# Side-chain replacements in a nanobody modelled against a galectin

A methionine, flexible and hydrophobic, lies beside a proline in a loop near the C-terminus of the target, a galectin from the obscura subgroup. This loop and a neighbouring patch of strands formed the site for a 125-residue nanobody. All structures and effects described here came from structure prediction, not experiment, and may not reflect real binding.

Target sequence: MMYSDDKTPMLSVLTMKSGFIYKLDAATCVHLISIDLQQGYDANLEIHFDGSVIVEASVSAKNIHESFDTLVWGNDCIALKSESYATADVMGYIDGHFYGVAGQEFMPLEEVFQEIKMPDN

Starting nanobody: QVQLVESGGGSVQAGGSLRLSCAASGNTRSLFVMGWFRQGPGKEREGVASIIKAIAYTYYTDSVKGRFTISQDNAKNTIYLQMNSLKPEDTAMYFCAGRVDLRFSPLDPDDVDYWGRGTQVTVSS

A model of the two together, with the target as the first chain:
Amino acid sequence: MMYSDDKTPMLSVLTMKSGFIYKLDAATCVHLISIDLQQGYDANLEIHFDGSVIVEASVSAKNIHESFDTLVWGNDCIALKSESYATADVMGYIDGHFYGVAGQEFMPLEEVFQEIKMPDN
Amino acid sequence: QVQLVESGGGSVQAGGSLRLSCAASGNTRSLFVMGWFRQGPGKEREGVASIIKAIAYTYYTDSVKGRFTISQDNAKNTIYLQMNSLKPEDTAMYFCAGRVDLRFSPLDPDDVDYWGRGTQVTVSS
């Protein structure tokens, strides 16, 4: 049972799969704070915005966890990049102050990201 | 609301080049995909090229691959279509298109949320 008040963010996990992109809802801003590799040998967490990319974190079988503190803005994308199949858990929370959207700060991350498998070209 | 304004159309000889521009204004942060469609006389509007803005990923219809290049300048809220090696069959009204998501196909006209008014491209033999 989630216990909350007006100023306590709800931490949650987005499970990401390599080969997919995750689009943040246009009206949302989120804080991402850590990644844990779950399957695969290694993976990079990429943040995509305006056609640019930043590698926010790199995890591997020898170092499965990385902490950071990063904002992702609405309509930006994040991706898990690996040379083979990989999955990772990304922890974070919705920034309830940025867009002023009532109640959204209590939603889990998976409800504000759209998982997209890129169509064949 | 989003407004799309195309420019750069005109007449050119076969083998020539043109560059189209589409400036977006209004709530441009809502646009996830932008692209170009065209409609020749008596034909249905068809997708030409599109770009997924956040990741700079492009799609092209087969008949223009290698000849046309879509690009973006996000500081100006503008996309471009560089058209090289133009053929008479490229003659059409060219429309800028904007989409708030990617539902089915990047080149499907039924998924477009915003249309420009179009710019004419005429390629003579």

Residues are numbered sequentially along each chain, not by an antibody scheme. In the starting model, the nanobody's CDR1 loop met target Lys23, Gly74, Asn75, Cys77 and Ile116. CDR2 formed backbone hydrogen bonds with target Gly51 and reached His48, Cys77, Met118 and Pro119, while CDR3 rested on Pro119. Framework Asn74 bonded to the backbone of target Asp50.

Every replacement was in the nanobody. Each design was made from, and compared with, the baseline, meaning the best design up to that point.

## 1. Positions 54, 59 and 106

Changing alanine 54 to glycine, tyrosine 59 to phenylalanine and proline 106 to serine greatly reduced predicted binding. No reliable complex emerged, and the starting design remained the baseline. In CDR2, Ala54 had bonded to target Gly51 through its backbone, and Tyr59 to the backbone of target Pro119, against which CDR3 Pro106 also packed. Phenylalanine lacks the bonding hydroxyl, and the other replacements may have loosened both loops.

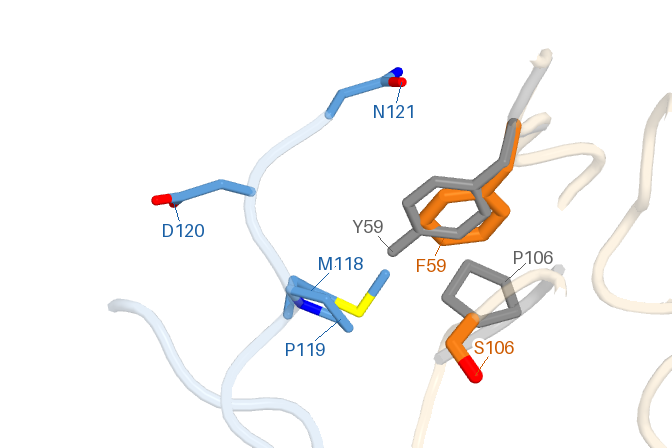
Tyrosine 59 to phenylalanine and proline 106 to serine are overlaid on the earlier pose near target Met118 to Asn121, with old side chains gray, new ones orange and target residues blue. Dashes in these pictures mark polar contacts in a single prediction; only those that persist from model to model count as bonds in the text.

## 2. Positions 31 and 99

With leucine 31 changed to isoleucine in CDR1 and arginine 99 to leucine in CDR3, predicted binding was improved. Position 31 only grazed target Asn75 before and after, and position 99 made no stable contact. Elsewhere, nanobody Asp101 gained a salt bridge with target Lys23, while Tyr59 lost its hydrogen bond to target Pro119. The benefit was probably indirect, perhaps because removing a nearby positive charge freed Asp101. Both replacements entered the baseline.

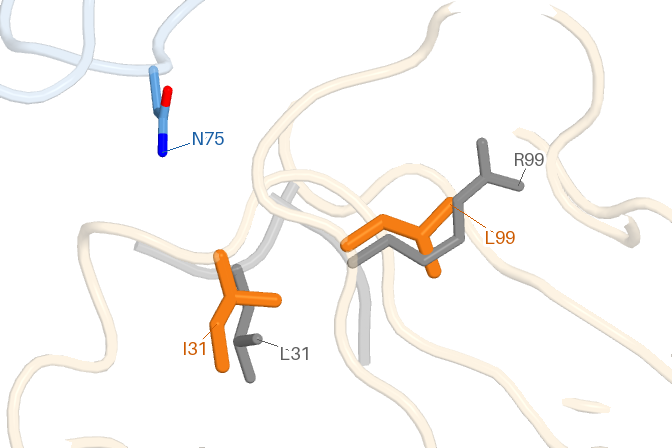
Leucine 31 to isoleucine and arginine 99 to leucine are shown with target Asn75.

## 3. Positions 53, 101 and 111

This design took lysine 53 to arginine, aspartate 101 to serine and aspartate 111 to serine, and predicted binding was much weaker. The model could not place the nanobody with confidence. CDR2 Lys53 had bonded to target Gly51 through its backbone, which arginine could also do, and CDR3 Asp111 had no steady contact. Removing the charge that paired Asp101 with target Lys23 was a plausible cause, although not an isolated one.

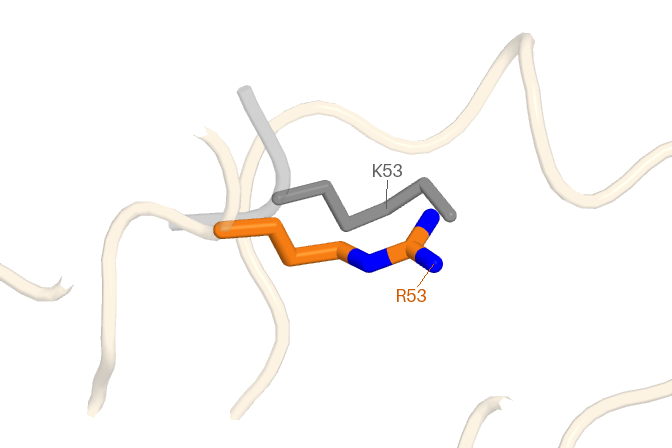
Lysine 53 to arginine is shown, with no target residue near enough to draw.

## 4. Positions 57, 101 and 102

Replacements of tyrosine 57 to arginine, aspartate 101 to asparagine and leucine 102 to valine sharply reduced predicted binding. The pose became uncertain. CDR2 Tyr57 had laid its ring against target Met118, a nonpolar partner probably less suited to arginine. In CDR3, neutral asparagine could not keep the salt bridge to target Lys23, and Leu102 had only brushed target Gln114, Ile116 and Pro119.

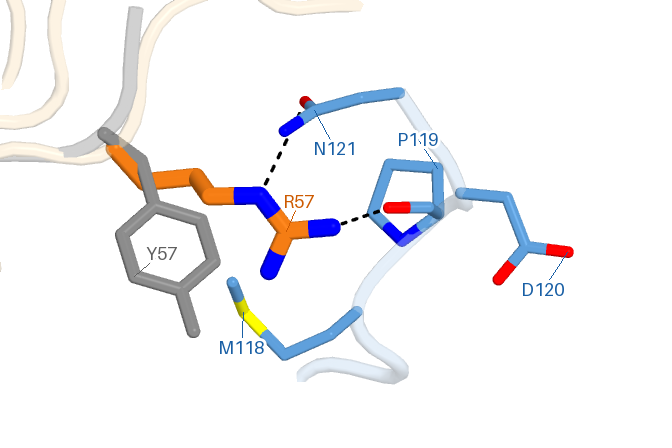
Tyrosine 57 to arginine is shown beside target Met118, Pro119, Asp120 and Asn121.

## 5. Positions 33 and 102

Valine 33 to glutamine, together with leucine 102 to valine, left predicted binding far weaker. No dependable pose was found. CDR1 Val33 had no stable target contact and Leu102 only marginal ones, so direct contacts did not explain the loss. A longer, polar residue at position 33 may have disturbed the nanobody's own packing.

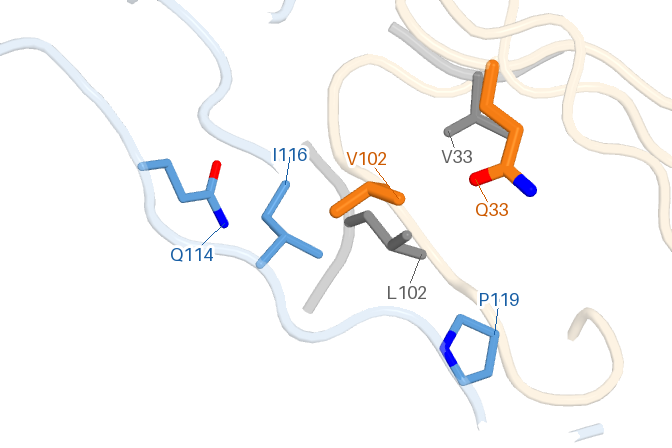
Leucine 102 to valine and valine 33 to glutamine are shown with target Gln114, Ile116 and Pro119.

## 6. Positions 28 and 54

When threonine 28 was changed to isoleucine and alanine 54 to valine, predicted binding was reduced. CDR1 position 28 made no steady contact either way. Val54 kept its backbone bond to target Gly51 and added packing on target His48, Phe49, Asp76 and Cys77. However, nanobody Lys53 lost its bond to Gly51, Ile55 left Cys77, and the Asp101 salt bridge disappeared. The branched side chain seemed to gain contacts by displacing its neighbours, and the baseline was retained.

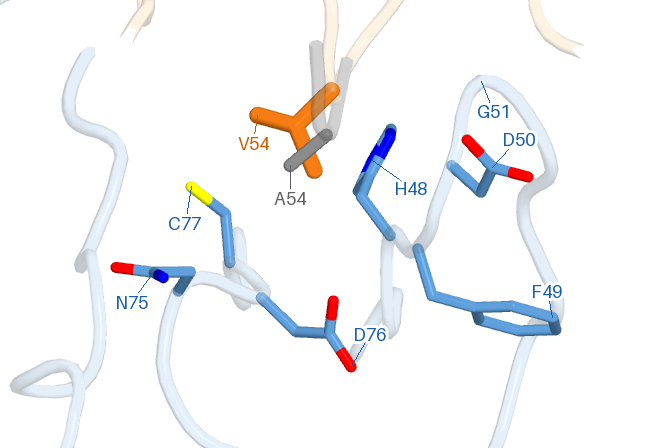
Alanine 54 to valine is shown among target His48 to Gly51 and Asn75 to Cys77.

## 7. Position 102

A single CDR3 replacement, leucine 102 to isoleucine, gave weaker predicted binding. Leucine had lightly touched target Gln114, Ile116 and Pro119, whereas isoleucine only skimmed Gln114. Because the two are isomers, the result suggested that shape mattered here in addition to hydrophobicity.

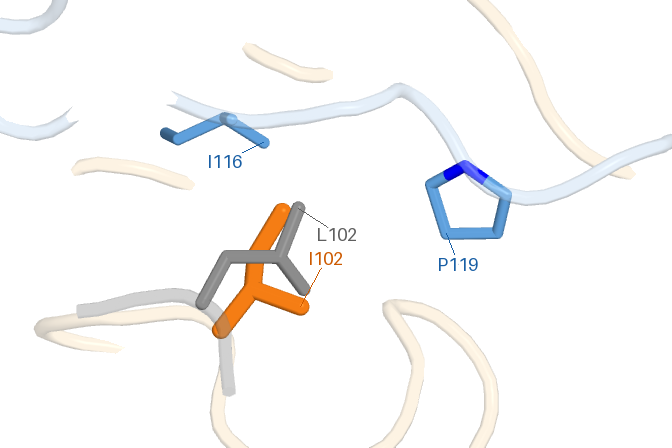
Leucine 102 to isoleucine is shown near target Ile116 and Pro119.

## 8. Positions 32 and 52

After phenylalanine 32 was changed to methionine and isoleucine 52 to lysine, predicted binding was severely reduced. The model settled on no clear arrangement. CDR1 Phe32 had covered target Lys23, Cys77 and Ile116, and CDR2 Ile52 had sat at the edge of target Met118. Losing the flat ring, or adding a charge beside a nonpolar surface, could each have been responsible.

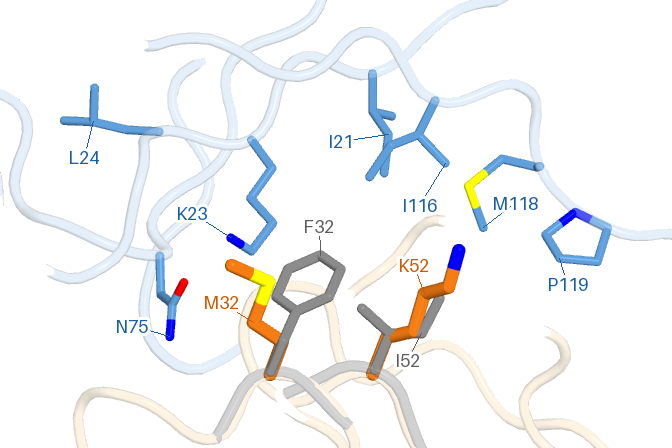
Phenylalanine 32 to methionine and isoleucine 52 to lysine are overlaid on the earlier pose near target Ile21, Lys23, Asn75, Ile116 and Met118.

## 9. Positions 102, 103 and 105

The CDR3 replacements leucine 102 to valine, arginine 103 to lysine and serine 105 to glycine produced stronger predicted binding. Val102 packed on target Ile116, which leucine had only brushed, while positions 103 and 105 still made no steady contact. Nanobody Phe104 gained packing on target Ile116 and Met118, and Tyr57 on target Pro119. In exchange, Phe32 left Ile116, and Tyr59 left Pro119 and target Asn121.

A shorter side chain and a flexible glycine may have let CDR3 settle closer. Val102 had also appeared in designs 4 and 5, so its effect evidently depended on, or was masked by, the accompanying replacements. This design became the baseline.

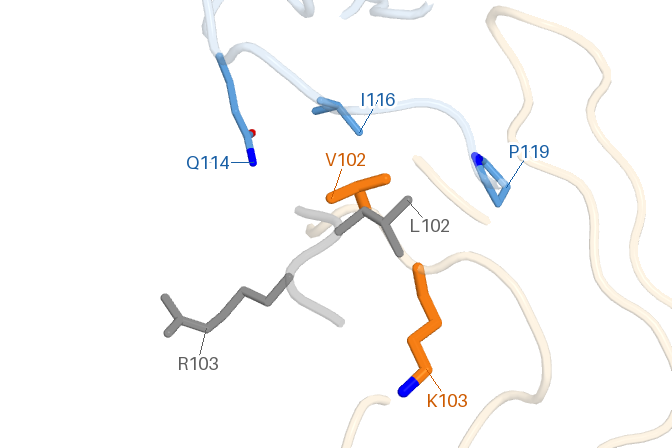
Leucine 102 to valine and arginine 103 to lysine are shown with target Gln114, Ile116 and Pro119.

## 10. Positions 54 and 56

Alanine 54 to isoleucine and alanine 56 to glycine, both in CDR2, made predicted binding much weaker. No convincing complex formed. Ala54 had bonded to the backbone of target Gly51, which Ala56 lightly touched. As with valine in design 6, a branched residue may have crowded this close approach, and glycine may have added unwanted flexibility.

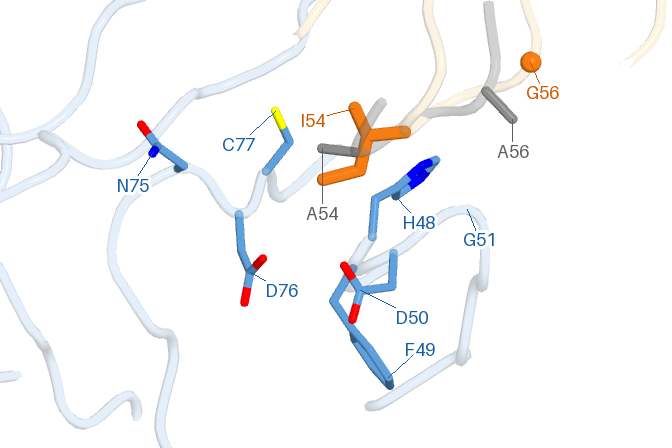
Alanine 54 to isoleucine and alanine 56 to glycine are shown near target His48 to Gly51 and Asn75 to Cys77.

## 11. Positions 30, 55 and 104

This design combined serine 30 to glutamine, isoleucine 55 to valine and phenylalanine 104 to tryptophan, and predicted binding was greatly reduced. CDR1 position 30 still only grazed target Asn75. In CDR2, Val55 kept target His48 and Cys77 and gained Ile21, but lost Met118. In CDR3, Trp104 kept target Met118 and Pro119 but lost Ile116. Valine may have been too short to span its patch, or tryptophan too bulky to seat well.

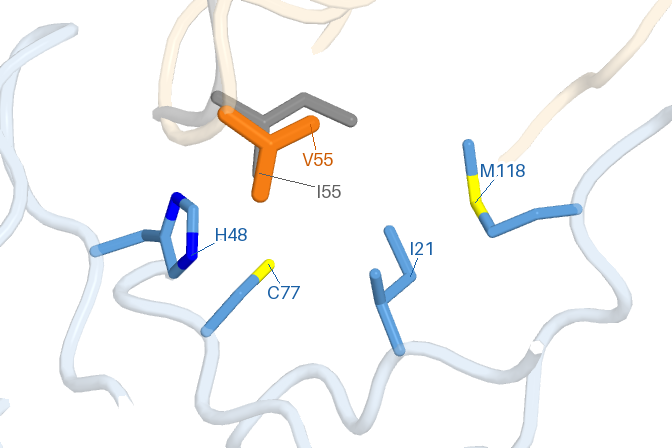
Isoleucine 55 to valine is shown with target Ile21, His48, Cys77 and Met118.

## 12. Positions 29, 31 and 54

With arginine 29 changed to serine, isoleucine 31 to leucine and alanine 54 to isoleucine, predicted binding was far weaker. The nanobody's position was left unresolved. CDR1 Arg29 had hydrogen-bonded to target Gly74 and Asn75 and, in this baseline, formed a salt bridge with target Asp76. Serine has neither the reach nor the charge for that role. Position 31 was peripheral, but Ile54 again brought bulk close to target Gly51.

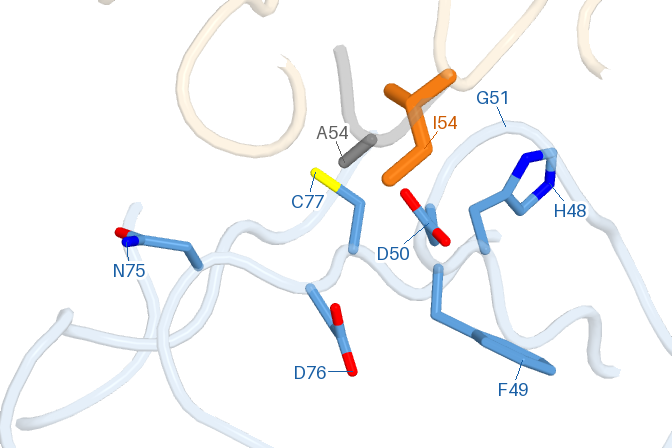
Alanine 54 to isoleucine is shown near target His48 to Gly51 and Asn75 to Cys77.

## 13. Positions 29, 30 and 55

Changing arginine 29 to glycine, serine 30 to glycine and isoleucine 55 to arginine markedly reduced predicted binding. The model offered no trustworthy pose. Consecutive glycines removed the charge paired with target Asp76 and probably slackened CDR1. Arg55 also put a long, charged group where isoleucine had nestled against target His48, Cys77 and Met118.

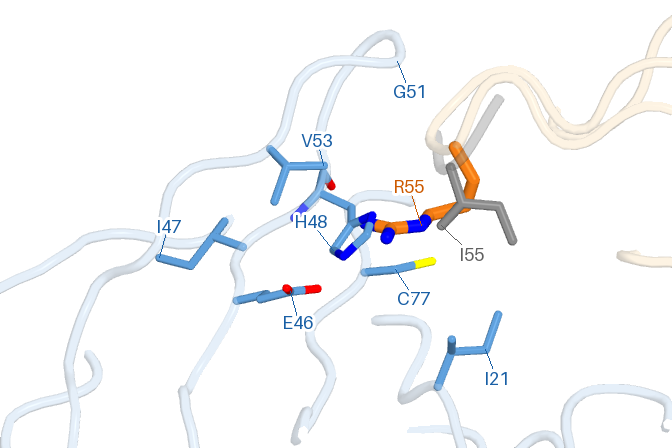
Isoleucine 55 to arginine is overlaid on the earlier pose near target Ile21, His48, Gly51 and Cys77.

## 14. Positions 31 and 102

Two returns to starting residues, isoleucine 31 to leucine and valine 102 to leucine, gave much weaker predicted binding. No well-defined complex remained. Ile31 had made only marginal contact with target Asn75, whereas Val102 had packed on target Ile116. Both leucines had been accommodated in the starting design, so the altered CDR3 may have left less room at position 102, though position 31 could also have contributed.

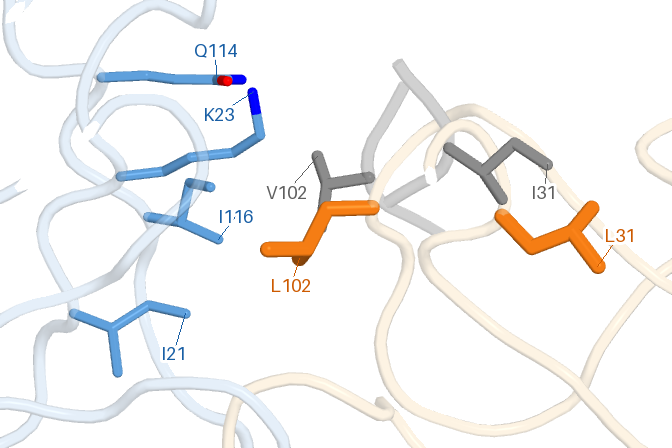
Valine 102 to leucine and isoleucine 31 to leucine are shown with target Ile21, Lys23, Gln114 and Ile116.

## 15. Positions 55, 56 and 113

Isoleucine 55 to valine, alanine 56 to glycine and aspartate 113 to threonine together reduced predicted binding substantially. The docking was again uncertain. CDR3 Asp113 had no stable target contact. The CDR2 replacements trimmed side chains facing target His48, Cys77, Met118 and Gly51, possibly leaving that surface underfilled. Each had appeared in an earlier weaker design, but never alone.

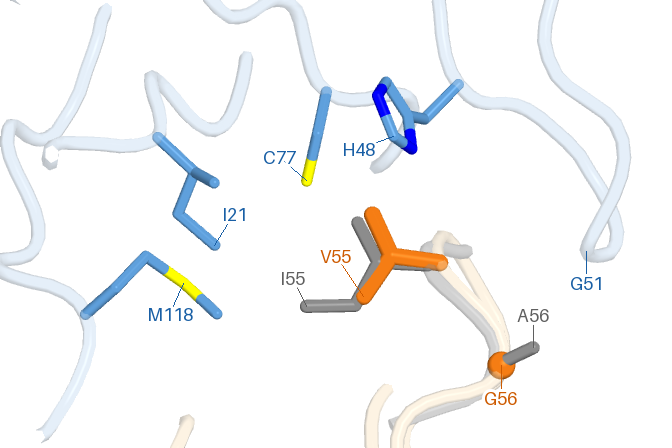
Isoleucine 55 to valine and alanine 56 to glycine are overlaid on the earlier pose near target Ile21, His48, Gly51, Cys77 and Met118.

## 16. Positions 30 and 32

In CDR1, serine 30 to proline and phenylalanine 32 to isoleucine left predicted binding far weaker. The nanobody could not be reliably positioned. Phe32 had packed on target Lys23, Asn75 and Cys77, a breadth that isoleucine, like methionine earlier, may have been unable to cover. Ser30 had only brushed Asn75, but proline could have distorted the backbone next to nanobody Arg29.

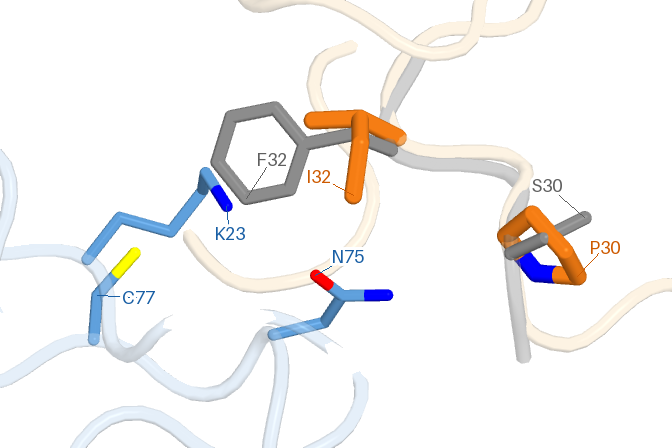
Phenylalanine 32 to isoleucine and serine 30 to proline are shown with target Lys23, Asn75 and Cys77.

## 17. Position 104

A single CDR3 replacement, phenylalanine 104 to valine, improved predicted binding. Valine gave up target Ile116 but stayed against target Met118 and Pro119. Meanwhile, nanobody Val102 gained packing on target Lys23 and Gln114, and Ile55 on target Ile21. The smaller side chain apparently let its neighbours fit more closely, consistent with the result for the tryptophan-containing design 11. Val104 was carried into the baseline.

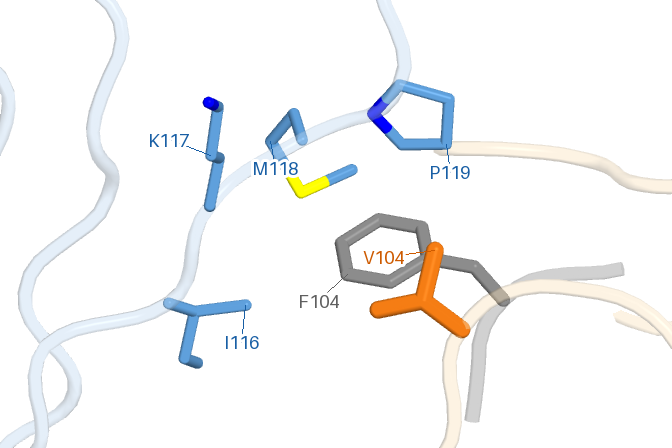
Phenylalanine 104 to valine is shown beside target Ile116, Lys117, Met118 and Pro119.

## 18. Positions 32 and 102

When phenylalanine 32 was changed to leucine and valine 102 to threonine, predicted binding was heavily reduced. No credible pose was obtained, and the baseline stood. Phe32 had packed on target Lys23, Asn75, Cys77 and Ile116, and Val102 on target Lys23, Gln114 and Ile116. Leucine removed the ring, while threonine swapped a methyl for a hydroxyl, so both probably eroded the same nonpolar patch.

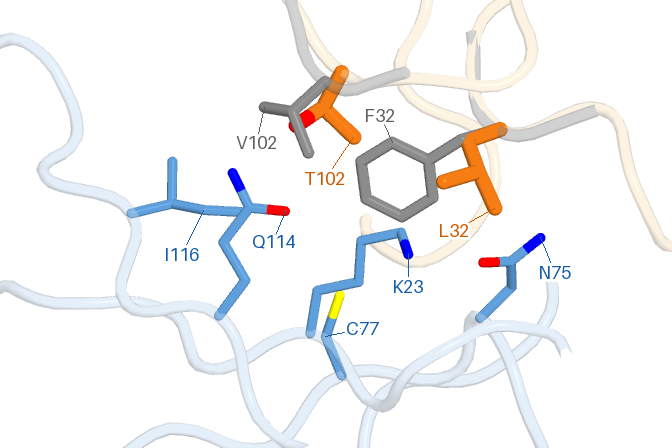
Valine 102 to threonine and phenylalanine 32 to leucine are overlaid on the earlier pose near target Lys23, Asn75, Cys77, Gln114 and Ile116.

## The resulting nanobody

Design 17 was the best overall, carrying Ile31, Leu99, Val102, Lys103, Val104 and Gly105. Its predicted binding was much stronger than that of the starting design, although the interface was modelled with only moderate confidence.

Final sequence: QVQLVESGGGSVQAGGSLRLSCAASGNTRSIFVMGWFRQGPGKEREGVASIIKAIAYTYYTDSVKGRFTISQDNAKNTIYLQMNSLKPEDTAMYFCAGLVDVKVGPLDPDDVDYWGRGTQVTVSS

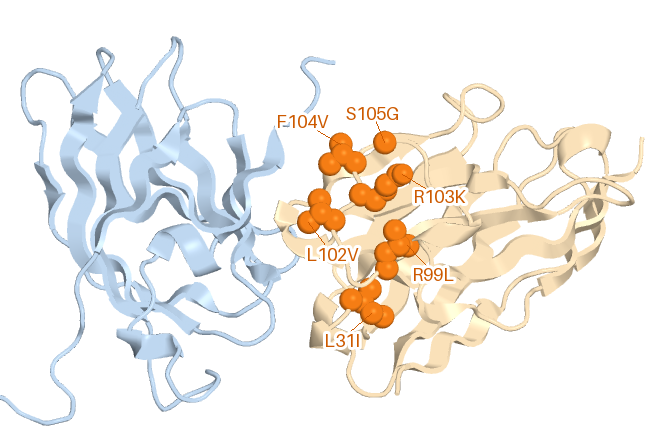
The final complex is shown with the target pale blue, the nanobody pale orange and side chains differing from the start as orange spheres.

## What the predictions favored

The predictions favored closely fitting nonpolar side chains over the target surface running from Ile21 and Cys77 to Ile116, Met118 and Pro119. On the nanobody, these were an aromatic ring at position 32, isoleucine at 55, tyrosine at 57 and compact valines at 102 and 104, with flexible Gly105 alongside.

Polar contacts framed this core. Nanobody Arg29 supplied a long, positive side chain at target Gly74 to Asp76, the backbone of Lys53 and small Ala54 bonded to target Gly51, and framework Asn74 held target Asp50. Designs that replaced Asp101 fared poorly, although its salt bridge to target Lys23 was not among the final steady contacts.

The models disfavored branched residues at position 54, large rings at 104, loss of Arg29 or the Phe32 ring, shortening of Ile55, and charged or polar groups in the nonpolar core. Only isoleucine 102 and valine 104 were tested alone, so the other preferences remained inferences from combined replacements.